The target is a STAS/SEC14 domain-containing protein from an unclassified Sphingomonas: MDGELSVTFDLIGGAVQARGTGIWSPPQVKGYFEDWRHVVKAVHANGLAVSAFVDMGEGLAQSDEVAGIIATMTRNIYRPGDAVAMLVSNSLAKNQMRRTLDARYHEYFISRSAAQTWLKGRAVRGPAAPPAVPTARFGRGL

The starting design is a 92-residue minibinder: MSIIEQLEEYIKFAEDLIAKVQAMEYKDIDAHLNALVQLNVLKKALQEWLAAVRKLKEMGEEPTEEEKEEFLKWVEERKEKVKKMYEELKAQ

Here is the predicted structure of the unmutated complex.
């Protein structure tokens, strides 16, 4: 089964979007995470924290070689405030990603709406933040 | 023009420009990504402000003139910035 990996820069709700399906080859993963590094760099360069939704609903467990590449290429790219919501329904794939990715920045979901809600609750903050919304004077929750 | 209508027009501007940038063939991925990040910051801020204004109206309230002026100034500054980024991408 040929796998697919892609990243799109769609910030509806403030999340960078990525999608992974099937099983990936080492060159495919290297190319994808090189692009991902560029995305993270651009978000950080603009004074923002990463807020990403990764759809692996059709993703499978990967070879140990691919998992090692993922671990290596993501090891030092995140900073405090970054959040990556992983949508993954396959338990083998989920457990592998938990072992592979930095637990400080990744959380795992089987529900798209739960993942999106979690990302909203971790709202991106940075020096380029817009002026406060007008409901702020009535306190949080408005 | 009401604040809601103004926000909706700015959101349309941002959405149209995002679509144009996404459709471009890029030679400098970092420049394209920087433009997309700035556009999405603008769009997100506009959407959040619009939602907040609608909540205020449900409470019988309005944003103050100071709140509107401060935000719309920030919006206009970002609008000019992203227009410039887009023109630079087109010139590549």
């Amino acid at each position: 089964m040929d796998g697919e990996l892609s990243v799109t820069f769609d910030l509806i709700g403030g999340a960078v979007q990525a999608r992974g399906t099937g099983i990936w080859s080492p060159p495919q993963v290297k190319g994808y995470f090189e692009d991902w590094r560029h995305v993270v760099k651009a978000v950080h360069a603009n004074g923002l924290a990463v807020s990403a939704f990764v759809d692996m609903g059709e993703g499978l467990a990967q070879s140990d070689e691919v998992a090692g590449i993922i671990a290596t290429m993501t090891r030092n790219i995140y900073r405090p405030g970054d959040a990556v919501a992983m949508l993954v329904s396959n338990s083998l794939a989920k457990n592998q990603m938990r072992r592979t990715l930095d637990a400080r920045y990744h959380e795992y979901f089987i529900s798209r709406s739960a993942a999106q809600t979690w990302l909203k609750g971790r709202a991106v903050r940075g020096p380029a933040a817009p002026p406060a919304v007008p409901t702020a004077r009535f306190g949080r929750g408005l | 023009m009401s604040i809601i209508e103004q926000l909706e027009e700015y959101i349309k501007f941002a959405e149209d420009l995002i679509a144009k940038v996404q459709a471009m063939e890029y030679k400098d991925i970092d420049a394209h990504l920087n433009a997309l990040v700035q556009l999405n910051v603008l769009k997100k801020a506009l959407q959040e402000w619009l939602a907040a204004v609608r909540k205020l109206k449900e409470m019988g309230e309005e944003p103050t003139e100071e709140e509107k002026e401060e935000f719309l100034k920030w919006v206009e500054e970002r609008k000019e910035k992203v227009k410039k980024m887009y023109e630079e991408l087109k010139a590549q």

The site on the target combines a helix, running through Asp35, His38, Lys41 and Asn46, with a loop around Phe9 and Leu11 and a proline-rich stretch near the C-terminus. The binder lays its second helix across these, while its third helix and the connecting loop meet the proline-rich stretch. All structures and outcomes here are computed, and none has been measured. Changes always refer to the binder, and each trial is built on, and compared with, the running best.

## Trial 1: Positions 33, 55 and 70

What does Leu33Phe + Lys55Glu + Glu70Asn do? Predicted binding is essentially unchanged. The phenylalanine keeps leucine's contacts with target Phe9, His38 and Val39 and also reaches Asp35. Glu55 lets go of target Leu142, and Asn70 only grazes target Pro131. Gains and losses may cancel, or may all be minor.

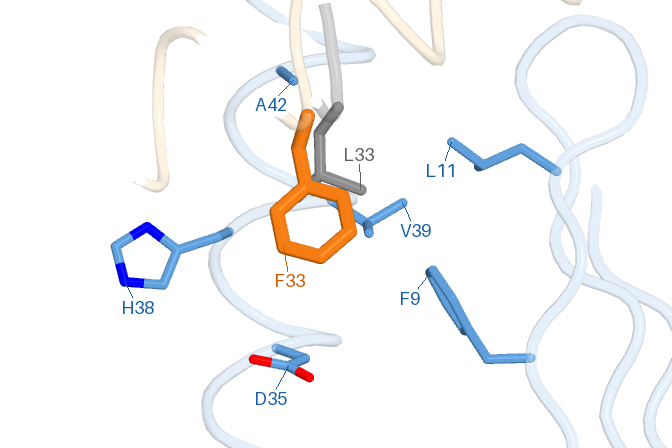
Leu33Phe beside target Phe9, His38 and Val39, with the old side chain gray, the new one orange and target residues blue. Only one of the repeated predictions is pictured each time, with dashes for its possible hydrogen bonds; only those that persist from model to model count as bonds in the text.

## Trial 2: Positions 38, 45 and 62

How does Gln38His + Ala45Glu + Glu62Asp fare? The predicted effect is negative, and the binder cannot be placed reliably. Gln38 was hydrogen-bonded to target Asn46, Ala45 rested against target Pro130, and Glu62's backbone bonded to target Arg137. A charged glutamate may fit poorly against proline, but the cause is unresolved.

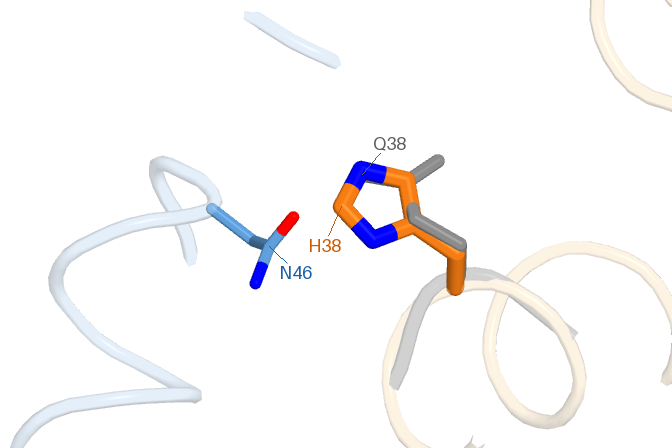
Gln38His near target Asn46, with the variant laid onto the earlier design's pose.

## Trial 3: Positions 38, 44, 52 and 71

What follows from Gln38Glu + Lys44Tyr + Ala52Ile + Phe71Val? The set is expected to hurt, and yields no dependable binding geometry. It alters side chains that met target Asn46, Gly14, Val133 to Thr135, and Pro131, respectively. With so much of the interface disturbed, no single change can be blamed.

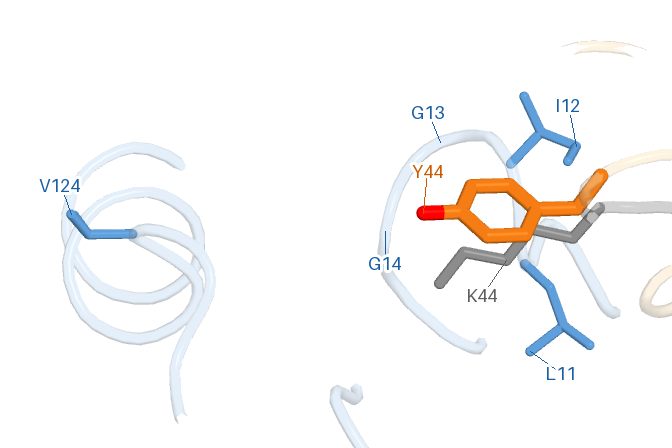
Lys44Tyr by the target loop from Leu11 to Gly14.

## Trial 4: Positions 22, 29 and 70

Does Gln22Glu + Ile29Lys + Glu70Ala make a difference? Predicted binding stays about level. Lys29 keeps isoleucine's contact with target His38 and adds a salt bridge to Asp35. Position 22 remains off the interface, and Ala70 mostly loses target Pro131. The new charge pair brings no net gain in this company.

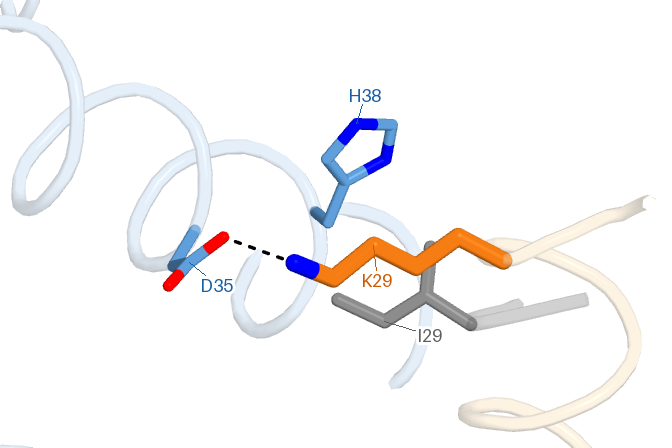
Ile29Lys with target Asp35 and His38.

## Trial 5: Positions 36 and 67

What happens with Leu36Gln + Glu67Arg? The pair is predicted to be tolerated. Gln36 still touches target Phe9. Position 67 trades its salt bridge with target Arg137 for hydrogen bonds to the backbone of target Ala132 and Val133, which may offset an unfavorable approach to the like-charged Arg140.

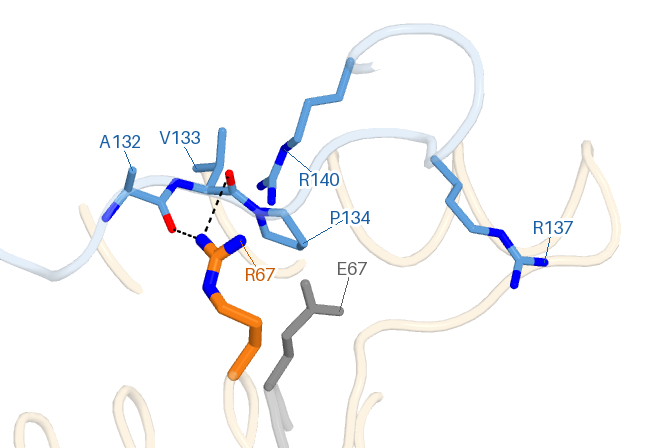
Glu67Arg among target Ala132 to Pro134, Arg137 and Arg140.

## Trial 6: Positions 36 and 61

Where does Leu36Phe + Glu61Ala lead? There is no real predicted gain or loss. Despite its size, Phe36 makes less contact with target Phe9 than leucine did, and Ala61 gives up target Phe138. Neither original contact seems essential.

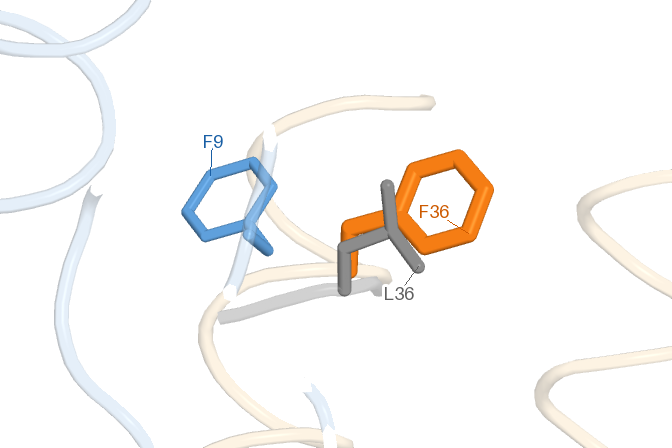
Leu36Phe next to target Phe9.

## Trial 7: Positions 30, 34 and 56

What is the effect of Asp30Val + Asn34Thr + Leu56Ala? It is predicted to be damaging, leaving the binder's placement uncertain. Valine cannot reproduce Asp30's hydrogen bond to target His38 or its salt bridge with Lys41. Alanine removes much of the side chain that covered target Pro134, Thr135 and Phe138. Either loss could matter, whereas Asn34 had hardly engaged the target.

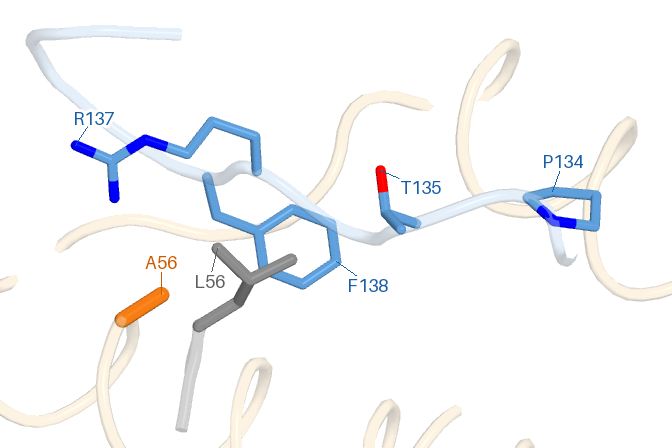
Leu56Ala with target Pro134, Thr135, Arg137 and Phe138.

## Trial 8: Positions 34 and 48

How does Asn34Thr + Glu48Asp compare? Predicted binding is improved, and this becomes the running best. Where Asn34 only brushed target Ala42 and Asn46, Thr34 hydrogen-bonds to Asn46 through its backbone. Position 48 stays marginal beside target Val133. The helix may sit better, though Leu33 and Leu36 lose target Phe9. Threonine now looks an unlikely culprit in trial 7.

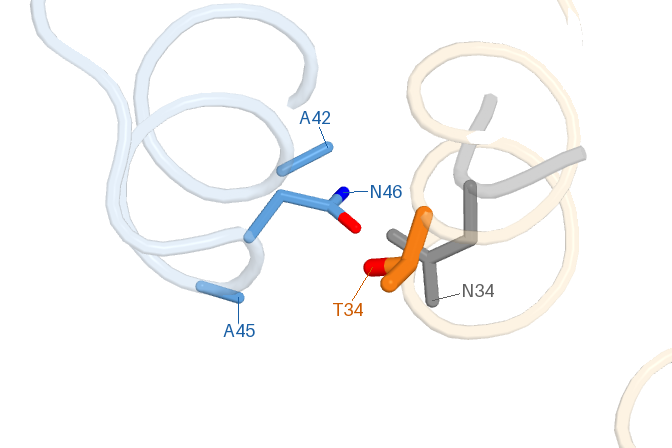
Asn34Thr facing target Ala42, Ala45 and Asn46.

## Trial 9: Positions 29, 40, 46 and 61

What comes of Ile29Arg + Asn40Glu + Leu46Ser + Glu61Gln? The result is a large predicted gain, and all four changes are carried forward. Arg29 keeps target His38 while lying against Asp35 and forming a salt bridge with it. Glu40 firms up a faint contact with target Leu11, and position 46 stays off the interface. Gln61 keeps a hydrogen bond to the backbone of target Arg137 but loses the salt bridge that Glu61 had by now formed with Arg140.

Elsewhere, binder Val41 reaches target Pro130, and binder Trp74 bonds to the backbone of target Pro127. The credit cannot be divided, especially as Lys29 also paired with Asp35 in trial 4 without a net benefit.

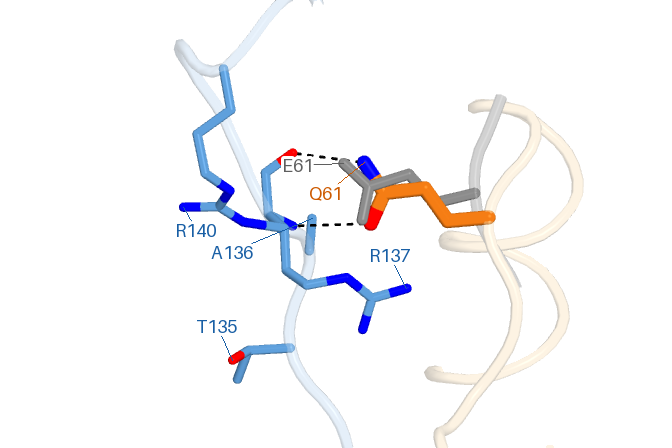
Glu61Gln alongside target Thr135 to Arg137 and Arg140.

## Trial 10: Positions 38, 78 and 80

What does Gln38Lys + Arg78Asn + Glu80Ala bring? The predicted effect is positive, making this the running best. Lys38 preserves the hydrogen bond to target Asn46 and also rests against it, as a long, flexible donor can. Asn78 drops arginine's contact with target Ala128, and position 80 has no lasting contact either way. Lysine is a plausible contributor, but is not tested alone.

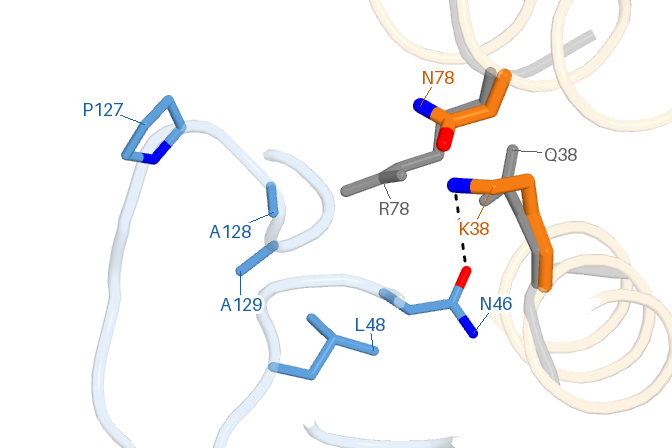
Gln38Lys and Arg78Asn with target Asn46, Leu48 and Pro127 to Ala129.

## Trial 11: Positions 33, 40 and 45

How does the design respond to Leu33Ile + Glu40Lys + Ala45Gly? Predicted binding is sharply reduced. The contacts explain little: Ile33 adds target Ala42, and Lys40 adds a hydrogen bond to the backbone of target Phe9. Gly45, however, nearly loses target Pro130. Glycine also tends to destabilize helices, so it is a reasonable suspect, as is the charge reversal at 40.

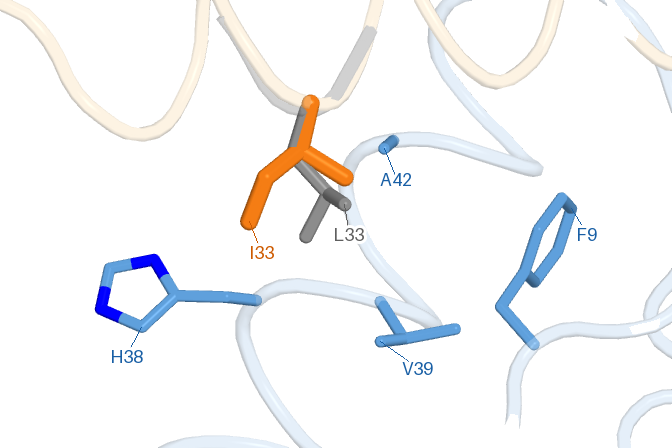
Leu33Ile near target Phe9, His38, Val39 and Ala42.

## Trial 12: Positions 34 and 49

What about Thr34Ser + Trp49Phe? The pair gives a predicted loss. Ser34 keeps the backbone hydrogen bond to target Asn46 and bonds to it through the side chain too. Phe49 retains target Pro134 but loses Val133 and the hydrogen bond to Ala132's backbone. Phenylalanine is smaller and lacks tryptophan's ring NH, making it the likelier cause.

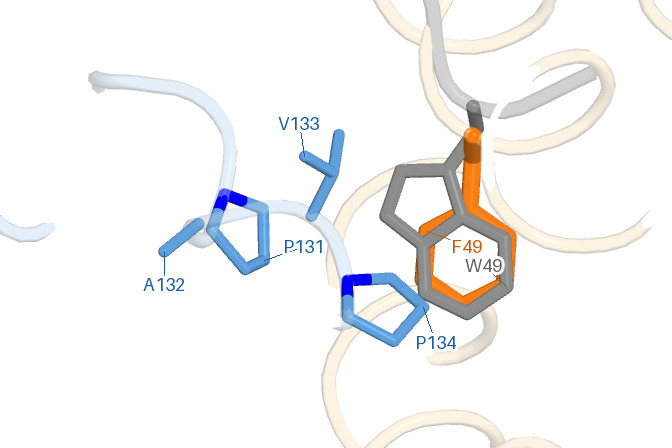
Trp49Phe against target Pro131 to Pro134.

## Trial 13: Positions 33, 37, 52 and 63

Does Leu33Met + Val37Thr + Ala52Phe + Pro63Ile shift the balance? It is expected to hurt. Met33 and Phe52 both touch more of the target, but Thr37 loses target Phe9 and Asn46 and puts a hydroxyl in a largely nonpolar patch. Ile63 and Leu56 both come away from target Pro134. The added bulk may disturb a close fit.

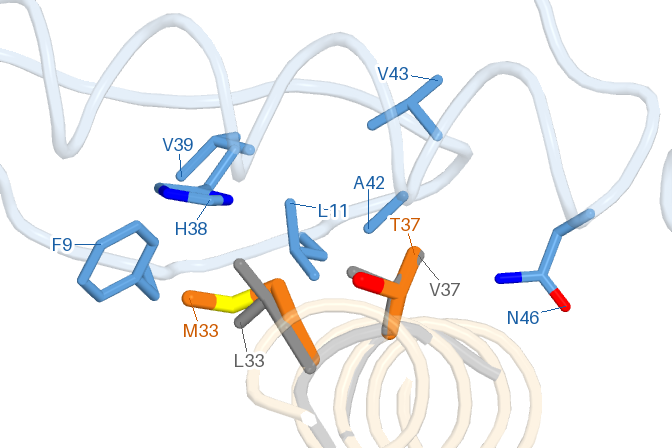
Val37Thr and Leu33Met with target Phe9, Leu11 and the helix from His38 to Asn46.

## Trial 14: Positions 30 and 61

How does Asp30Glu + Gln61Lys turn out? Predicted binding holds roughly steady. Glu30 keeps the salt bridge with target Lys41, though it now touches His38 without a hydrogen bond. Lys61 loses target Arg137. Keeping the negative charge at 30 may matter more than its exact reach.

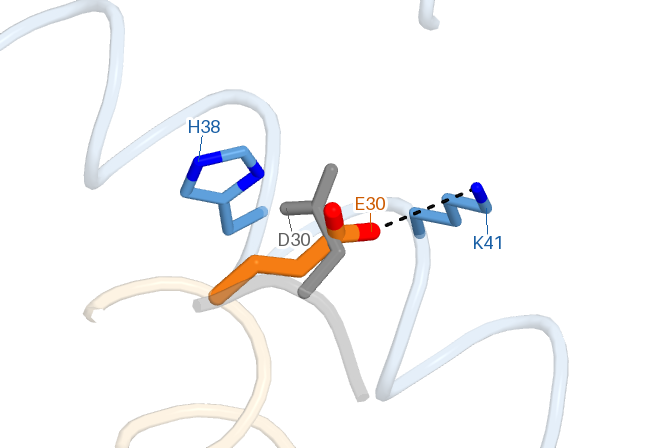
Asp30Glu with target His38 and Lys41.

## Trial 15: Positions 29, 38, 44 and 59

What results from Arg29Ile + Lys38Gln + Lys44Arg + Met59Glu? The predicted effect is negative. Restoring the starting residues at 29 and 38 removes the salt bridge to target Asp35 and, here, the hydrogen bond to target Asn46. Arg44 slips off target Ile12, while Glu59 largely abandons methionine's nonpolar contacts with target Ala136 and Phe138. Any of these could contribute.

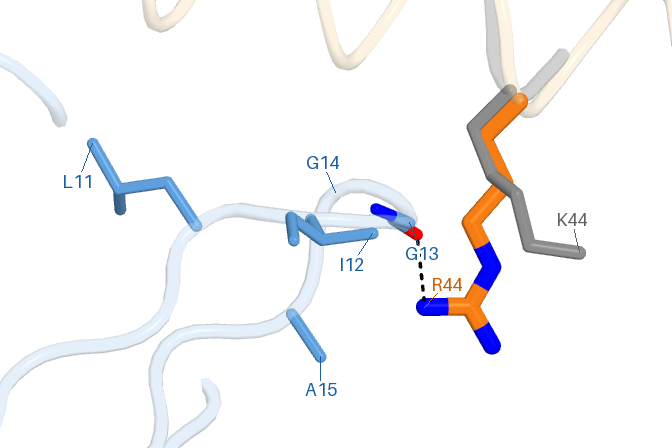
Lys44Arg beside target Leu11 to Ala15.

## Trial 16: Positions 52 and 61

What does Ala52Ser + Gln61Thr do? Both changes together are predicted to be tolerated. Serine is small enough to keep alanine's contacts with target Val133 and Pro134, and it hydrogen-bonds to Pro134's backbone. Thr61 and neighboring Glu62 lose target Arg137, again suggesting that position 61 is adaptable.

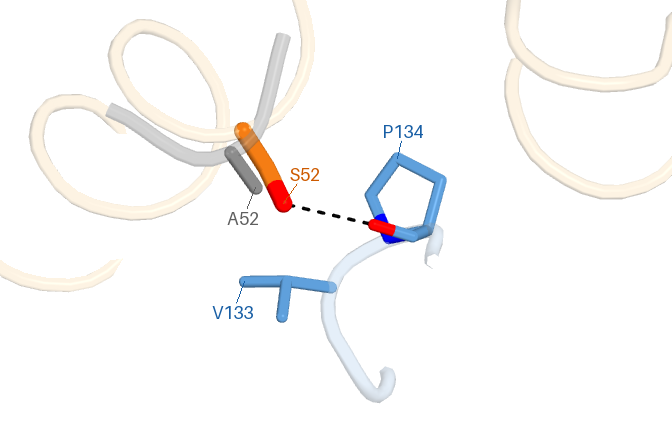
Ala52Ser with target Val133 and Pro134.

## Trial 17: Positions 61, 71, 74 and 85

How does Gln61Leu + Phe71Leu + Trp74Phe + Met85Ser perform? The predicted loss is large. Phe74 still meets target Pro130 and Pro131 but loses tryptophan's hydrogen bonds to the backbone of Ala128 and Ala129. Leu71 keeps target Pro131, and Leu61 swaps target Arg137 for Phe138. Ser85 replaces a methionine that scarcely reached the target but may have supported the fold. Losing Trp74 is the leading suspect.

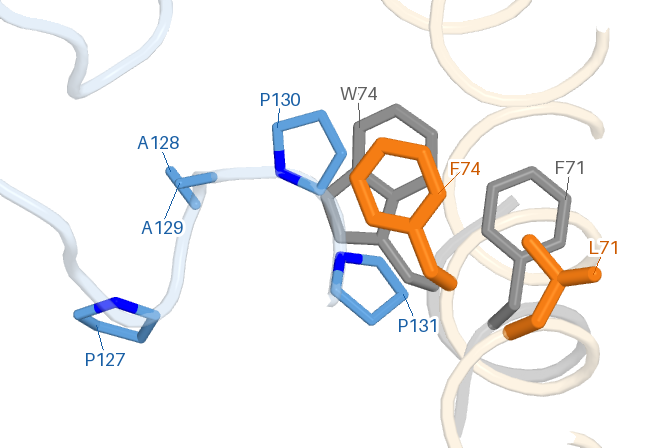
Trp74Phe and Phe71Leu along target Pro127 to Pro131.

## Trial 18: Positions 40, 48, 63 and 71

What happens with Glu40Gln + Asp48Glu + Pro63Ala + Phe71Leu? Predicted binding is about the same. Gln40, Ala63 and Leu71 keep their contacts with target Leu11, Pro134 and Pro131, respectively, and position 48 stays peripheral. This suggests that position 40 needs no negative charge, and that Phe71Leu alone does not explain trial 17.

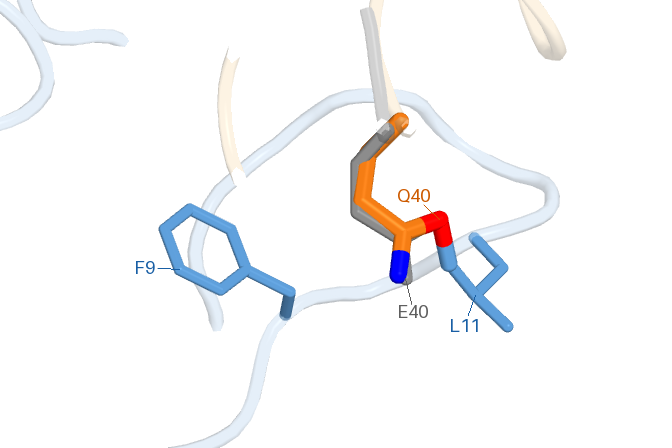
Glu40Gln near target Phe9 and Leu11.

## What this target wants

The overall best comes from trial 10, with predicted binding far better than the start and a confidently modelled interface. It carries Ile29Arg + Asn34Thr + Gln38Lys + Asn40Glu + Leu46Ser + Glu48Asp + Glu61Gln + Arg78Asn + Glu80Ala.

Its sequence is: MSIIEQLEEYIKFAEDLIAKVQAMEYKDRDAHLTALVKLEVLKKASQDWLAAVRKLKEMGQEPTEEEKEEFLKWVEENKAKVKKMYEELKAQ

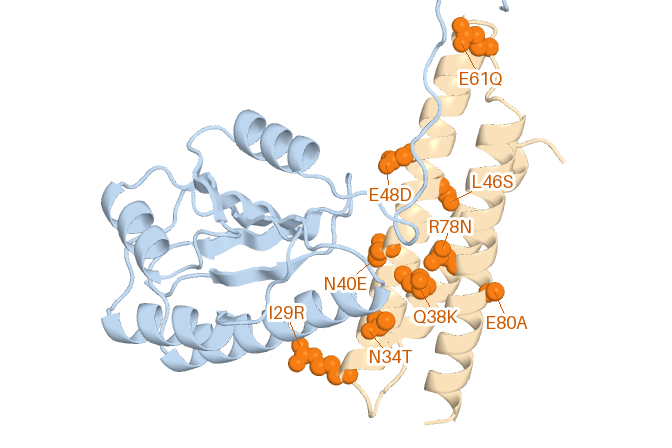
The final complex, with the target pale blue, the binder pale orange and side chains that differ from the start as orange spheres.

Most changes were tested in groups, so these preferences are inferences. Along the target's helix, the predictions favor complementary polar residues: arginine at binder position 29 for target Asp35, an acid at 30 for target Lys41, and Thr34 and Lys38 for target Asn46. Among them, nonpolar Val37 fits against target Phe9, Ala42 and Val43.

Along the proline-rich stretch, they favor tryptophans at binder positions 49 and 74, which both cover prolines and hydrogen-bond to the target's backbone. Small residues suit 45 and 52, and nonpolar ones suit 56, 59 and 71. Positions 36, 48, 61 and 70 appear more forgiving.

The changes to avoid are those seen in predicted losses: phenylalanine for either tryptophan, glycine or glutamate at 45, bulk at 52, a polar residue at 37, and removal of the acid at 30. Extra contacts alone do not ensure better predicted binding.